Side-chain replacements in a minibinder for a macro domain

The target is a macro domain-containing protein from a Gammaproteobacteria bacterium.

Target sequence: MKIEVLQGDITTFEADVIVTAANSFLRGGGGVDGAVHLAAGPELLEELKRFNGCETGDAVITKAYELNAKYVIHAVGPVYEDGESGEDKLLASAYEKSIVLARSVDAKSILFPAISTGVYGYPLKPALTIAIDSIHEACEENEAAMKVAMVCFDQETCRVMKDLL

Starting minibinder: MNKVLMKTAKKMFESFDFEPGISPQQVVELFLGNEISPDDEEEMIEYILEHFFPDADPEDKEKIKKFLREFAKIYKEVMEKAKQ

The two are predicted to dock like this:
């Protein structure tokens, strides 16, 4: 399967599933998650309260409310420390579990942000390499086709992603 | 910066006499994600308690507050050094 690369604000695109880079409290924040919560409206936060948080490397799924999507997947990536504390496995798990959740609702399309590459500090090239590998591996285990795109918020992220593909 | 913050949070969990009900990453997330005036540590901590721990009972809130005060001191020092 092929991962598409888009540039822009993930909330302005349309898909069956939009993934957000959530914090482990699921209480919203800045960056991509802030934009997602703003666009979806306040009911998103109310639904998230039922989960009592979400562990690093895990994900949960909600309705998308006012977003141009059917669902939002709230994926929790690691805060980067030194690359030797299992961050690679945690980041991979966040992508992998998002694919599993999207499949569970028969999604035909999914949009990913570059998880953990903002204030969480994951170096861009290693993070995108993990994203590509994790998505490919998770999709190889499924027979149904699903369109996957990475939405890169700026030109540099987009260029690195295209170079890795 | 995040390396120092994560290591500090992990070390603080080893030295405190209670289980705060949060992980080292969660502590760092609270500070990385909040836009509170750097000159008002107590206001920031009260905001965190109200927004992220609304259901904690008063005894647990006091324990969390004490933990956050200690971490905030280190966070401020790390942020000042990063600007130099």
């Amino acid at each position: 399967m092929k991962i598409e690369v888009l540039q822009g604000d993930i909330t302005t695109f349309e898909a069956d599933v939009i993934v957000t880079a959530a914090n482990s409290f699921l209480r919203g924040g800045g960056g991509v998650d802030g934009a997602v919560h703003l666009a979806a409206g306040p009911e998103l936060l109310e639904e998230l309260k039922r989960f009592n948080g979400c562990e690093t490397g895990d994900a949960v799924i909600t309705k998308a409310y006012e977003l141009n999507a059917k669902y939002v997947i709230h994926a929790v990536g690691p805060v980067y420390e030194d690359g030797e504390s299992g961050e690679d496995k945690l980041l991979a798990s966040a992508y992998e579990k998002s694919i599993v959740l999207a499949r569970s609702v028969d999604a035909k399309s999914i949009l990913f942000p570059a998880i953990s590459t903002g204030v969480y500090g994951y170096p861009l090239k290693p993070a995108l390499t993990i994203a590509i590998d994790s998505i490919h591996e998770a999709c190889e285990e499924n027979e149904a086709a699903m369109k996957v795109a990475m939405v890169c918020f700026d030109q540099e992220t987009c260029r690195v992603m295209k170079d890795l593909l | 910066m995040n390396k120092v913050l994560m290591k500090t949070a992990k070390k603080m969990f080893e030295s405190f006499d209670f289980e705060p009900g949060i992980s080292p990453q969660q502590v760092v997330e609270l500070f990385l994600g909040n836009e509170i005036s750097p000159d008002d540590e107590e206001e920031m901590i009260e905001y965190i308690l109200e927004h992220f721990f609304p259901d904690a009972d008063p005894e647990d809130k006091e324990k969390i507050k004490k933990f956050l005060r200690e971490f905030a001191k280190i966070y401020k020092e790390v942020m000042e050094k990063a600007k130099q």

None of these binders has been made or assayed, so all structures and binding effects are predictions.

1. Q25I/L32F alters the second helix of the starting binder. Its Gln25 hydrogen-bonds to target Thr56 and the backbone of Gly77 and Val79 while resting against Pro78, and its Leu32 only grazes target Val79 and Val119. The predicted verdict is a greatly impaired binder. No reliable bound arrangement emerges, so new contacts cannot be assigned. Isoleucine cannot reproduce the amide's hydrogen bonds, a plausible cause, although the bulkier phenylalanine may also contribute. The starting design remains the running best.

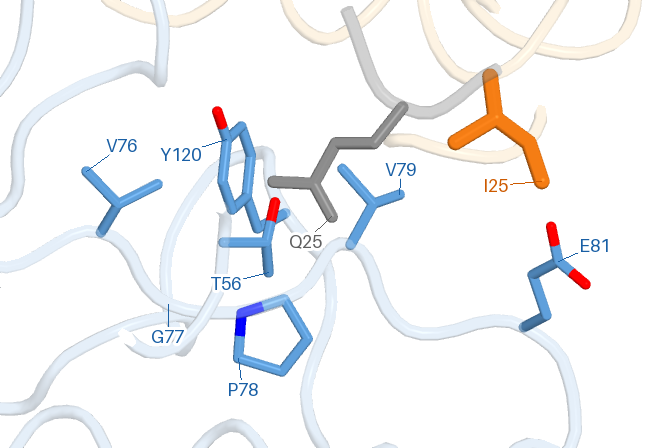
Q25I near target Thr56, Gly77, Pro78 and Val79, with the old side chain gray, the new one orange and target residues blue. Only one of the repeated predictions is pictured each time, with dashes for its possible hydrogen bonds; the discussion ignores those that don't recur across predictions.

2. G33E/F53L/F71M changes binder Gly33 in the second helix and Phe71 in the fourth, neither in steady contact with the target, and loop residue Phe53, which touches target Phe25. This variant is predicted to bind about as well as the running best. Glu33 meets target Asn23 and hydrogen-bonds to Tyr120 and the Gly30 backbone, but Leu53 loses hold of Phe25, and Met71 makes no lasting contact. Gain and loss may cancel. The replacements are not kept.

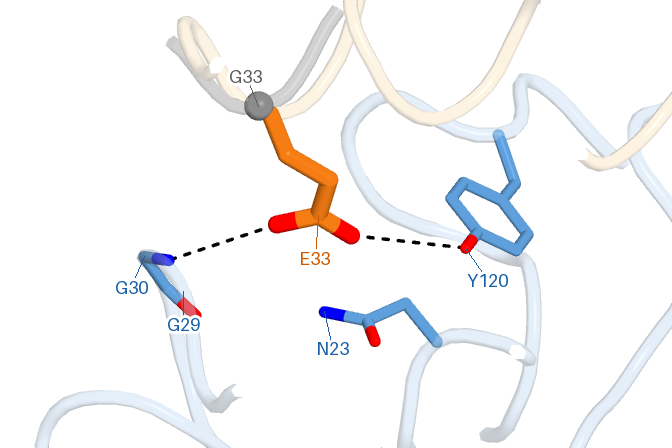
G33E beside target Asn23, Gly30 and Tyr120.

3. G33E/S37E/F52Y changes binder Gly33 and loop residue Ser37, both without steady target contacts, and Phe52 in the third helix, which lies against target Phe25 and Arg27. The likely effect is stronger predicted binding. Glu33 hydrogen-bonds to target Asn23, Tyr120 and the Gly30 backbone, while binder Glu29 gives up its bond to Tyr120. Tyr52 preserves the ring's contacts, and Glu37 gains none. A carboxylate suits this cluster of hydrogen-bond donors, but no replacement can be credited separately. This becomes the running best.

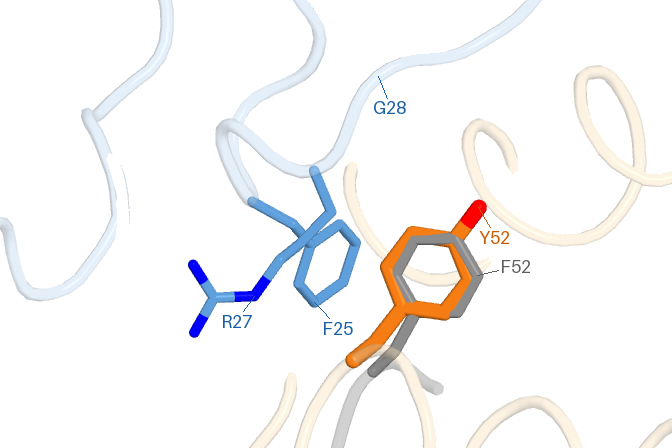
F52Y beside target Phe25, Arg27 and Gly28.

4. M6F/V28M changes binder Met6 in the first helix, which touches target Val79 and Glu81, and Val28 in the second, which also touches Val79. The computed verdict is an improved binder. Phe6 and Met28 keep the same partners, and binder Leu32 settles against Val79, although binder Asn2 and Lys7 lose contact with Val79 and Glu81, respectively. The larger nonpolar side chains probably enclose the target's valine more fully. Both enter the running best.

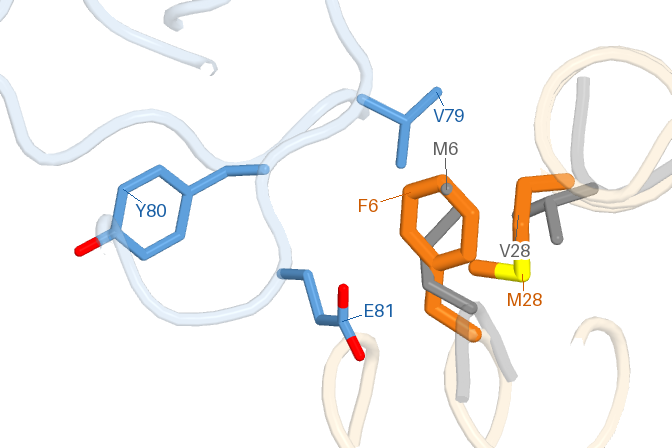
M6F/V28M around target Val79, Tyr80 and Glu81.

5. Q25K/L32I changes binder Gln25, which touches target Thr56, Pro78 and Val79 and bonds to the Gly77 and Val79 backbone, and Leu32, which touches target Val79 and Val119. The model has this variant binding far worse. Lys25 contacts and hydrogen-bonds to Thr56 alone, and Ile32 trades Val79 for Tyr120. Hydrogen bonds from binder Asn2 to the target's Tyr120 backbone and from binder Glu33 to target Asn23 also disappear. As in design 1, losing an amide that both donates and accepts hydrogen bonds is a likely cause, but both designs also replace Leu32. The running best stands.

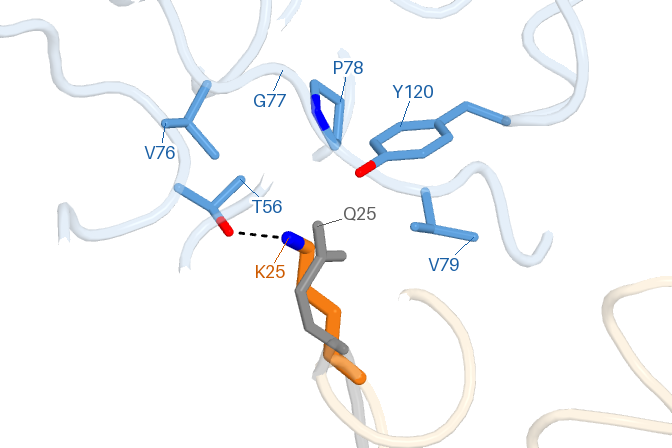
Q25K near target Thr56, Gly77, Pro78 and Val79.

6. F6L/E29R/L32I changes binder Phe6, against target Val79 and Glu81, and Leu32, against Val79 and Val119. It also changes Glu29 in the second helix, which touches target Asn23 and Tyr120 and hydrogen-bonds to the side chain and backbone of Ser24. The expected effect is much weaker binding. The binder finds no dependable placement on the target. Arginine is longer than glutamate and cannot accept its hydrogen bonds, which makes it the chief suspect, though the other changes could disturb the cover over Val79. None is retained.

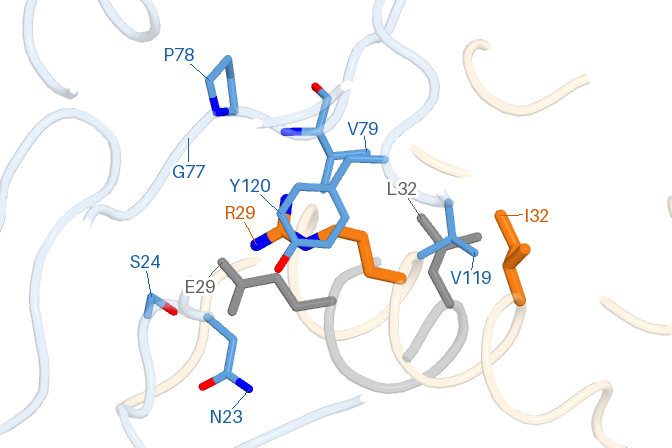
E29R/L32I laid onto the earlier design's pose, near target Asn23, Ser24, Val79, Val119 and Tyr120.

7. N2R/F6T alters the binder's first helix, where Asn2 hydrogen-bonds to the backbone of target Tyr120 and Phe6 touches target Val79 and Glu81. The predicted verdict is an impaired binder. Arg2 lies along target Val79, Tyr120 and Gly121 without the hydrogen bond, and Thr6 reaches only Glu81. Binder Ile22 gains contact with target Phe25, and binder Gln26 bonds to target Ser24, but these apparently do not offset the lost backbone bond and smaller nonpolar surface. The running best is unchanged.

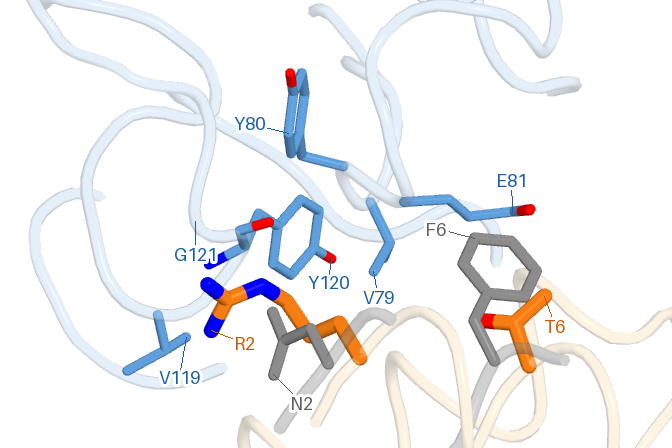
N2R/F6T near target Val79, Glu81, Tyr120 and Gly121.

8. E33K/Y52R changes binder Glu33, hydrogen-bonded to target Asn23 and Tyr120, and Tyr52, set against target Phe25 and Arg27. This variant is predicted to bind far less well. Lys33 has no steady partner, Arg52 keeps only Phe25, and binder Asn2 loses its bond to the Tyr120 backbone. Position 33 can no longer accept hydrogen bonds, and position 52 now carries a positive charge near the target's Arg27; either could account for the decline. Both replacements are discarded.

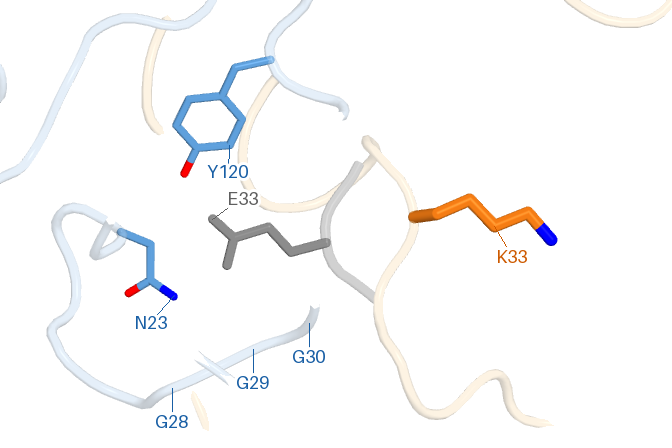
E33K near target Asn23, Gly30 and Tyr120.

9. M28Q/P58E changes binder Met28, which touches target Val79, and Pro58 in the fourth helix, which has no steady target contact. The computed effect is much weaker binding. Gln28 still touches Val79, Glu58 has no partner, and binder Glu29 regains its hydrogen bond to target Tyr120, so the contacts alone do not explain the drop. Burying a polar amide against valine may be costly, though an effect of removing the proline is not excluded. The running best stays.

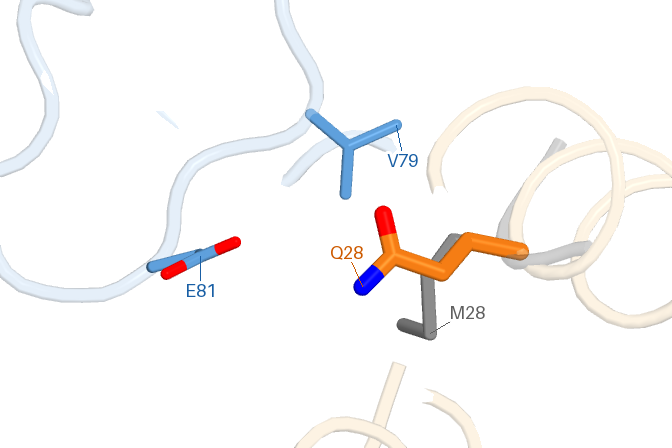
M28Q near target Val79 and Glu81.

10. K10R/M44K changes binder Lys10 in the first helix, salt-bridged to target Glu81, and Met44 in the third, which does not steadily touch the target. The modelled verdict is an improved binder. Arg10 keeps the salt bridge, and Lys44 stays out of contact. Elsewhere, binder Ile22 meets target Phe25, and binder Gln26 hydrogen-bonds to target Ser24. Arginine's broad guanidinium group may pair better with the carboxylate, but an indirect benefit from Lys44 is also possible. The pair joins the running best.

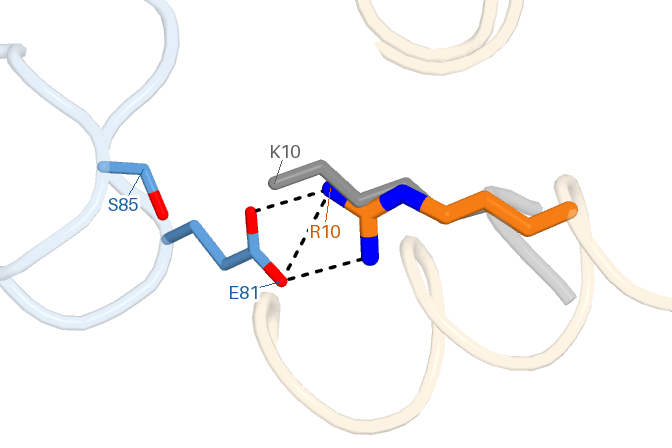
K10R near target Glu81 and Ser85.

11. F6G/E29A changes binder Phe6, against target Val79 and Glu81, and Glu29, which bonds to target Ser24 and touches Asn23 and Tyr120. This variant is expected to bind far worse. Gly6 merely brushes Glu81, and Ala29 retains only Tyr120. Binder Lys3 also loses target Glu81, and binder Gln25 loses target Thr56. Stripping nonpolar cover and a polar anchor together probably loosens both helices, and glycine may also destabilize the first. Neither replacement is kept.

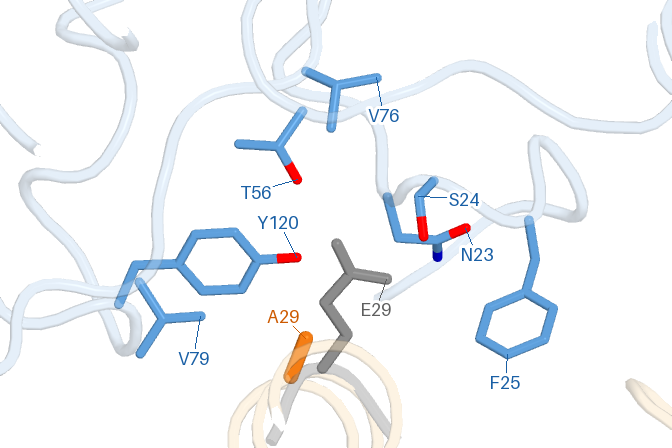
E29A near target Asn23, Ser24 and Tyr120.

12. E33Q/Y52E changes binder Glu33, bonded to target Asn23 and Tyr120, and Tyr52, which touches target Phe25 and Arg27 and here hydrogen-bonds to the Gly28 backbone. The predicted effect is much weaker binding. Gln33 only skims target Asn23 and Gly28. Glu52 keeps Phe25 and forms a salt bridge with Arg27, but the Gly28 bond goes, as do binder Ile22's contact with Phe25 and binder His51's bond to the Arg27 backbone. Together with design 8, this suggests that the carboxylate at 33, the ring at 52, or both are hard to replace. The running best holds.

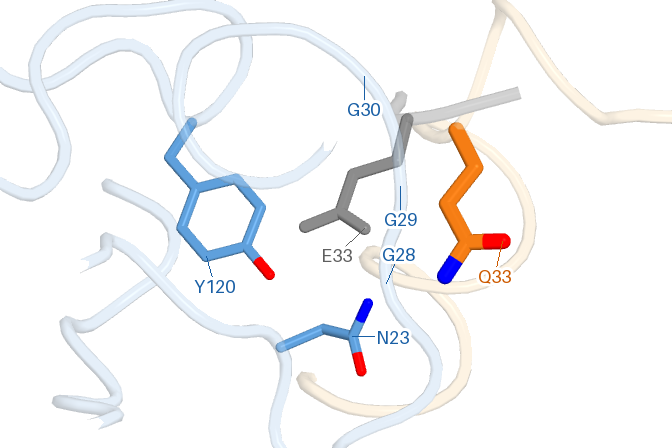
E33Q near target Asn23, Gly28 and Tyr120.

13. F53L/I74V/K76I changes binder Phe53, against target Phe25, and Ile74 and Lys76 in the fourth helix, which lack steady target contacts. The predicted verdict is an improved binder. Unlike in design 2, Leu53 holds on to Phe25, so an aliphatic side chain can serve in this setting. Val74 and Ile76 gain no partners. The contacts do not explain the gain, which might arise within the binder's own fold. All three are carried into the running best.

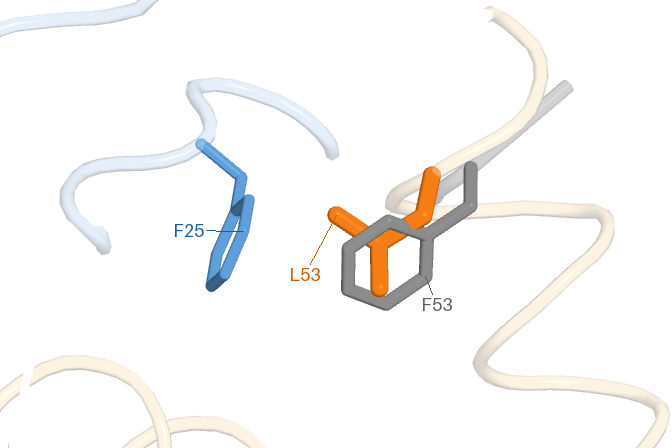
F53L beside target Phe25.

14. S15K/D57S/K66E changes binder Ser15 in the first helix, Asp57 in a loop and Lys66 in the fourth helix, none in steady contact with the target. This variant is computed to bind about the same. The new side chains are equally uninvolved, which probably explains why the charge changes matter little. They are not adopted.

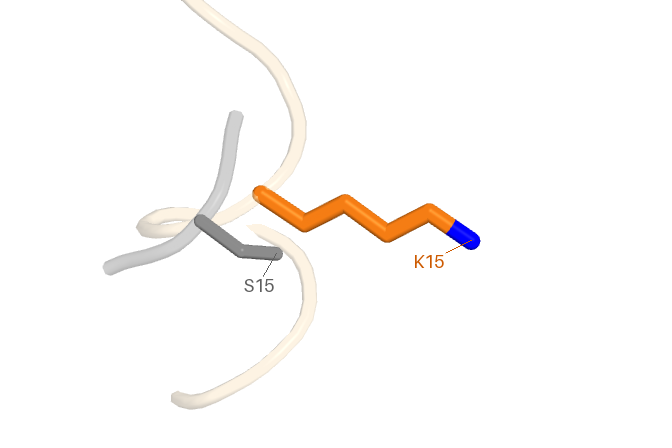
S15K, with no target residue close enough to be drawn.

15. P54E/P58E/K66E changes binder Pro54 in a loop and Pro58 and Lys66 in the fourth helix, all without steady target partners. Predicted binding becomes neither stronger nor weaker. Glu54 forms a salt bridge with target Lys49, Glu58 and Glu66 make no contact, and binder Glu33 exchanges its hydrogen bond to target Asn23 for one to the Gly30 backbone. A peripheral salt bridge may be worth little in water. The tolerance of P58E here points to M28Q as the likelier cause of the loss in design 9. The running best is unchanged.

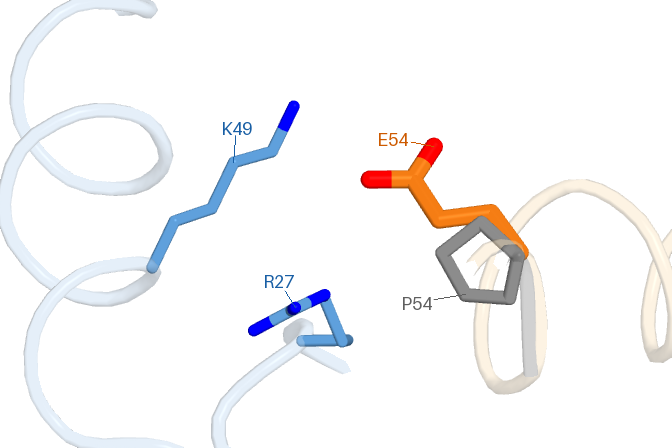
P54E near target Arg27 and Lys49.

The best overall is design 13, which carries M6F/K10R/V28M/G33E/S37E/M44K/F52Y/F53L/I74V/K76I. It has a confidently modelled interface and is predicted to bind far better than the starting design.

Final sequence: MNKVLFKTARKMFESFDFEPGISPQQVMELFLENEIEPDDEEEKIEYILEHYLPDADPEDKEKIKKFLREFAKVYIEVMEKAKQ

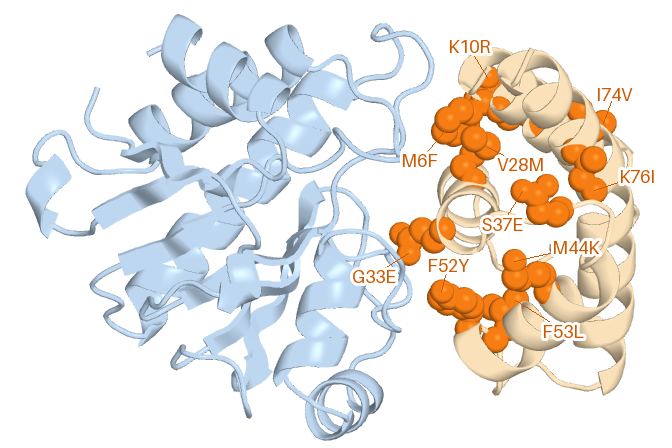
The final complex, with the target pale blue, the binder pale orange and side chains that differ from the start as orange spheres.

The predictions favor a binder that covers two nonpolar target residues and satisfies the polar groups around them. Target Val79 is best surrounded by hydrophobic side chains, here binder Phe6, Met28 and Leu32. Target Phe25 takes binder Ile22, Leu30, Leu53 and Tyr52, whose ring also meets target Arg27. The favored polar partners on the binder are an amide at 25 for target Thr56 and the Gly77 and Val79 backbone, a carboxylate at 29 for Ser24, another at 33 for Asn23 and Tyr120, asparagine at 2 for the Tyr80 and Tyr120 backbone, and arginine at 10 for Glu81.

Because replacements always come in groups, these individual roles are inferences. The predictions disfavor designs that shrink binder position 6, make 28 polar, replace Gln25 or Leu32, remove the carboxylate at 29 or 33, or put a charge in place of the ring at 52. Extra salt bridges at the rim bring no evident predicted gain.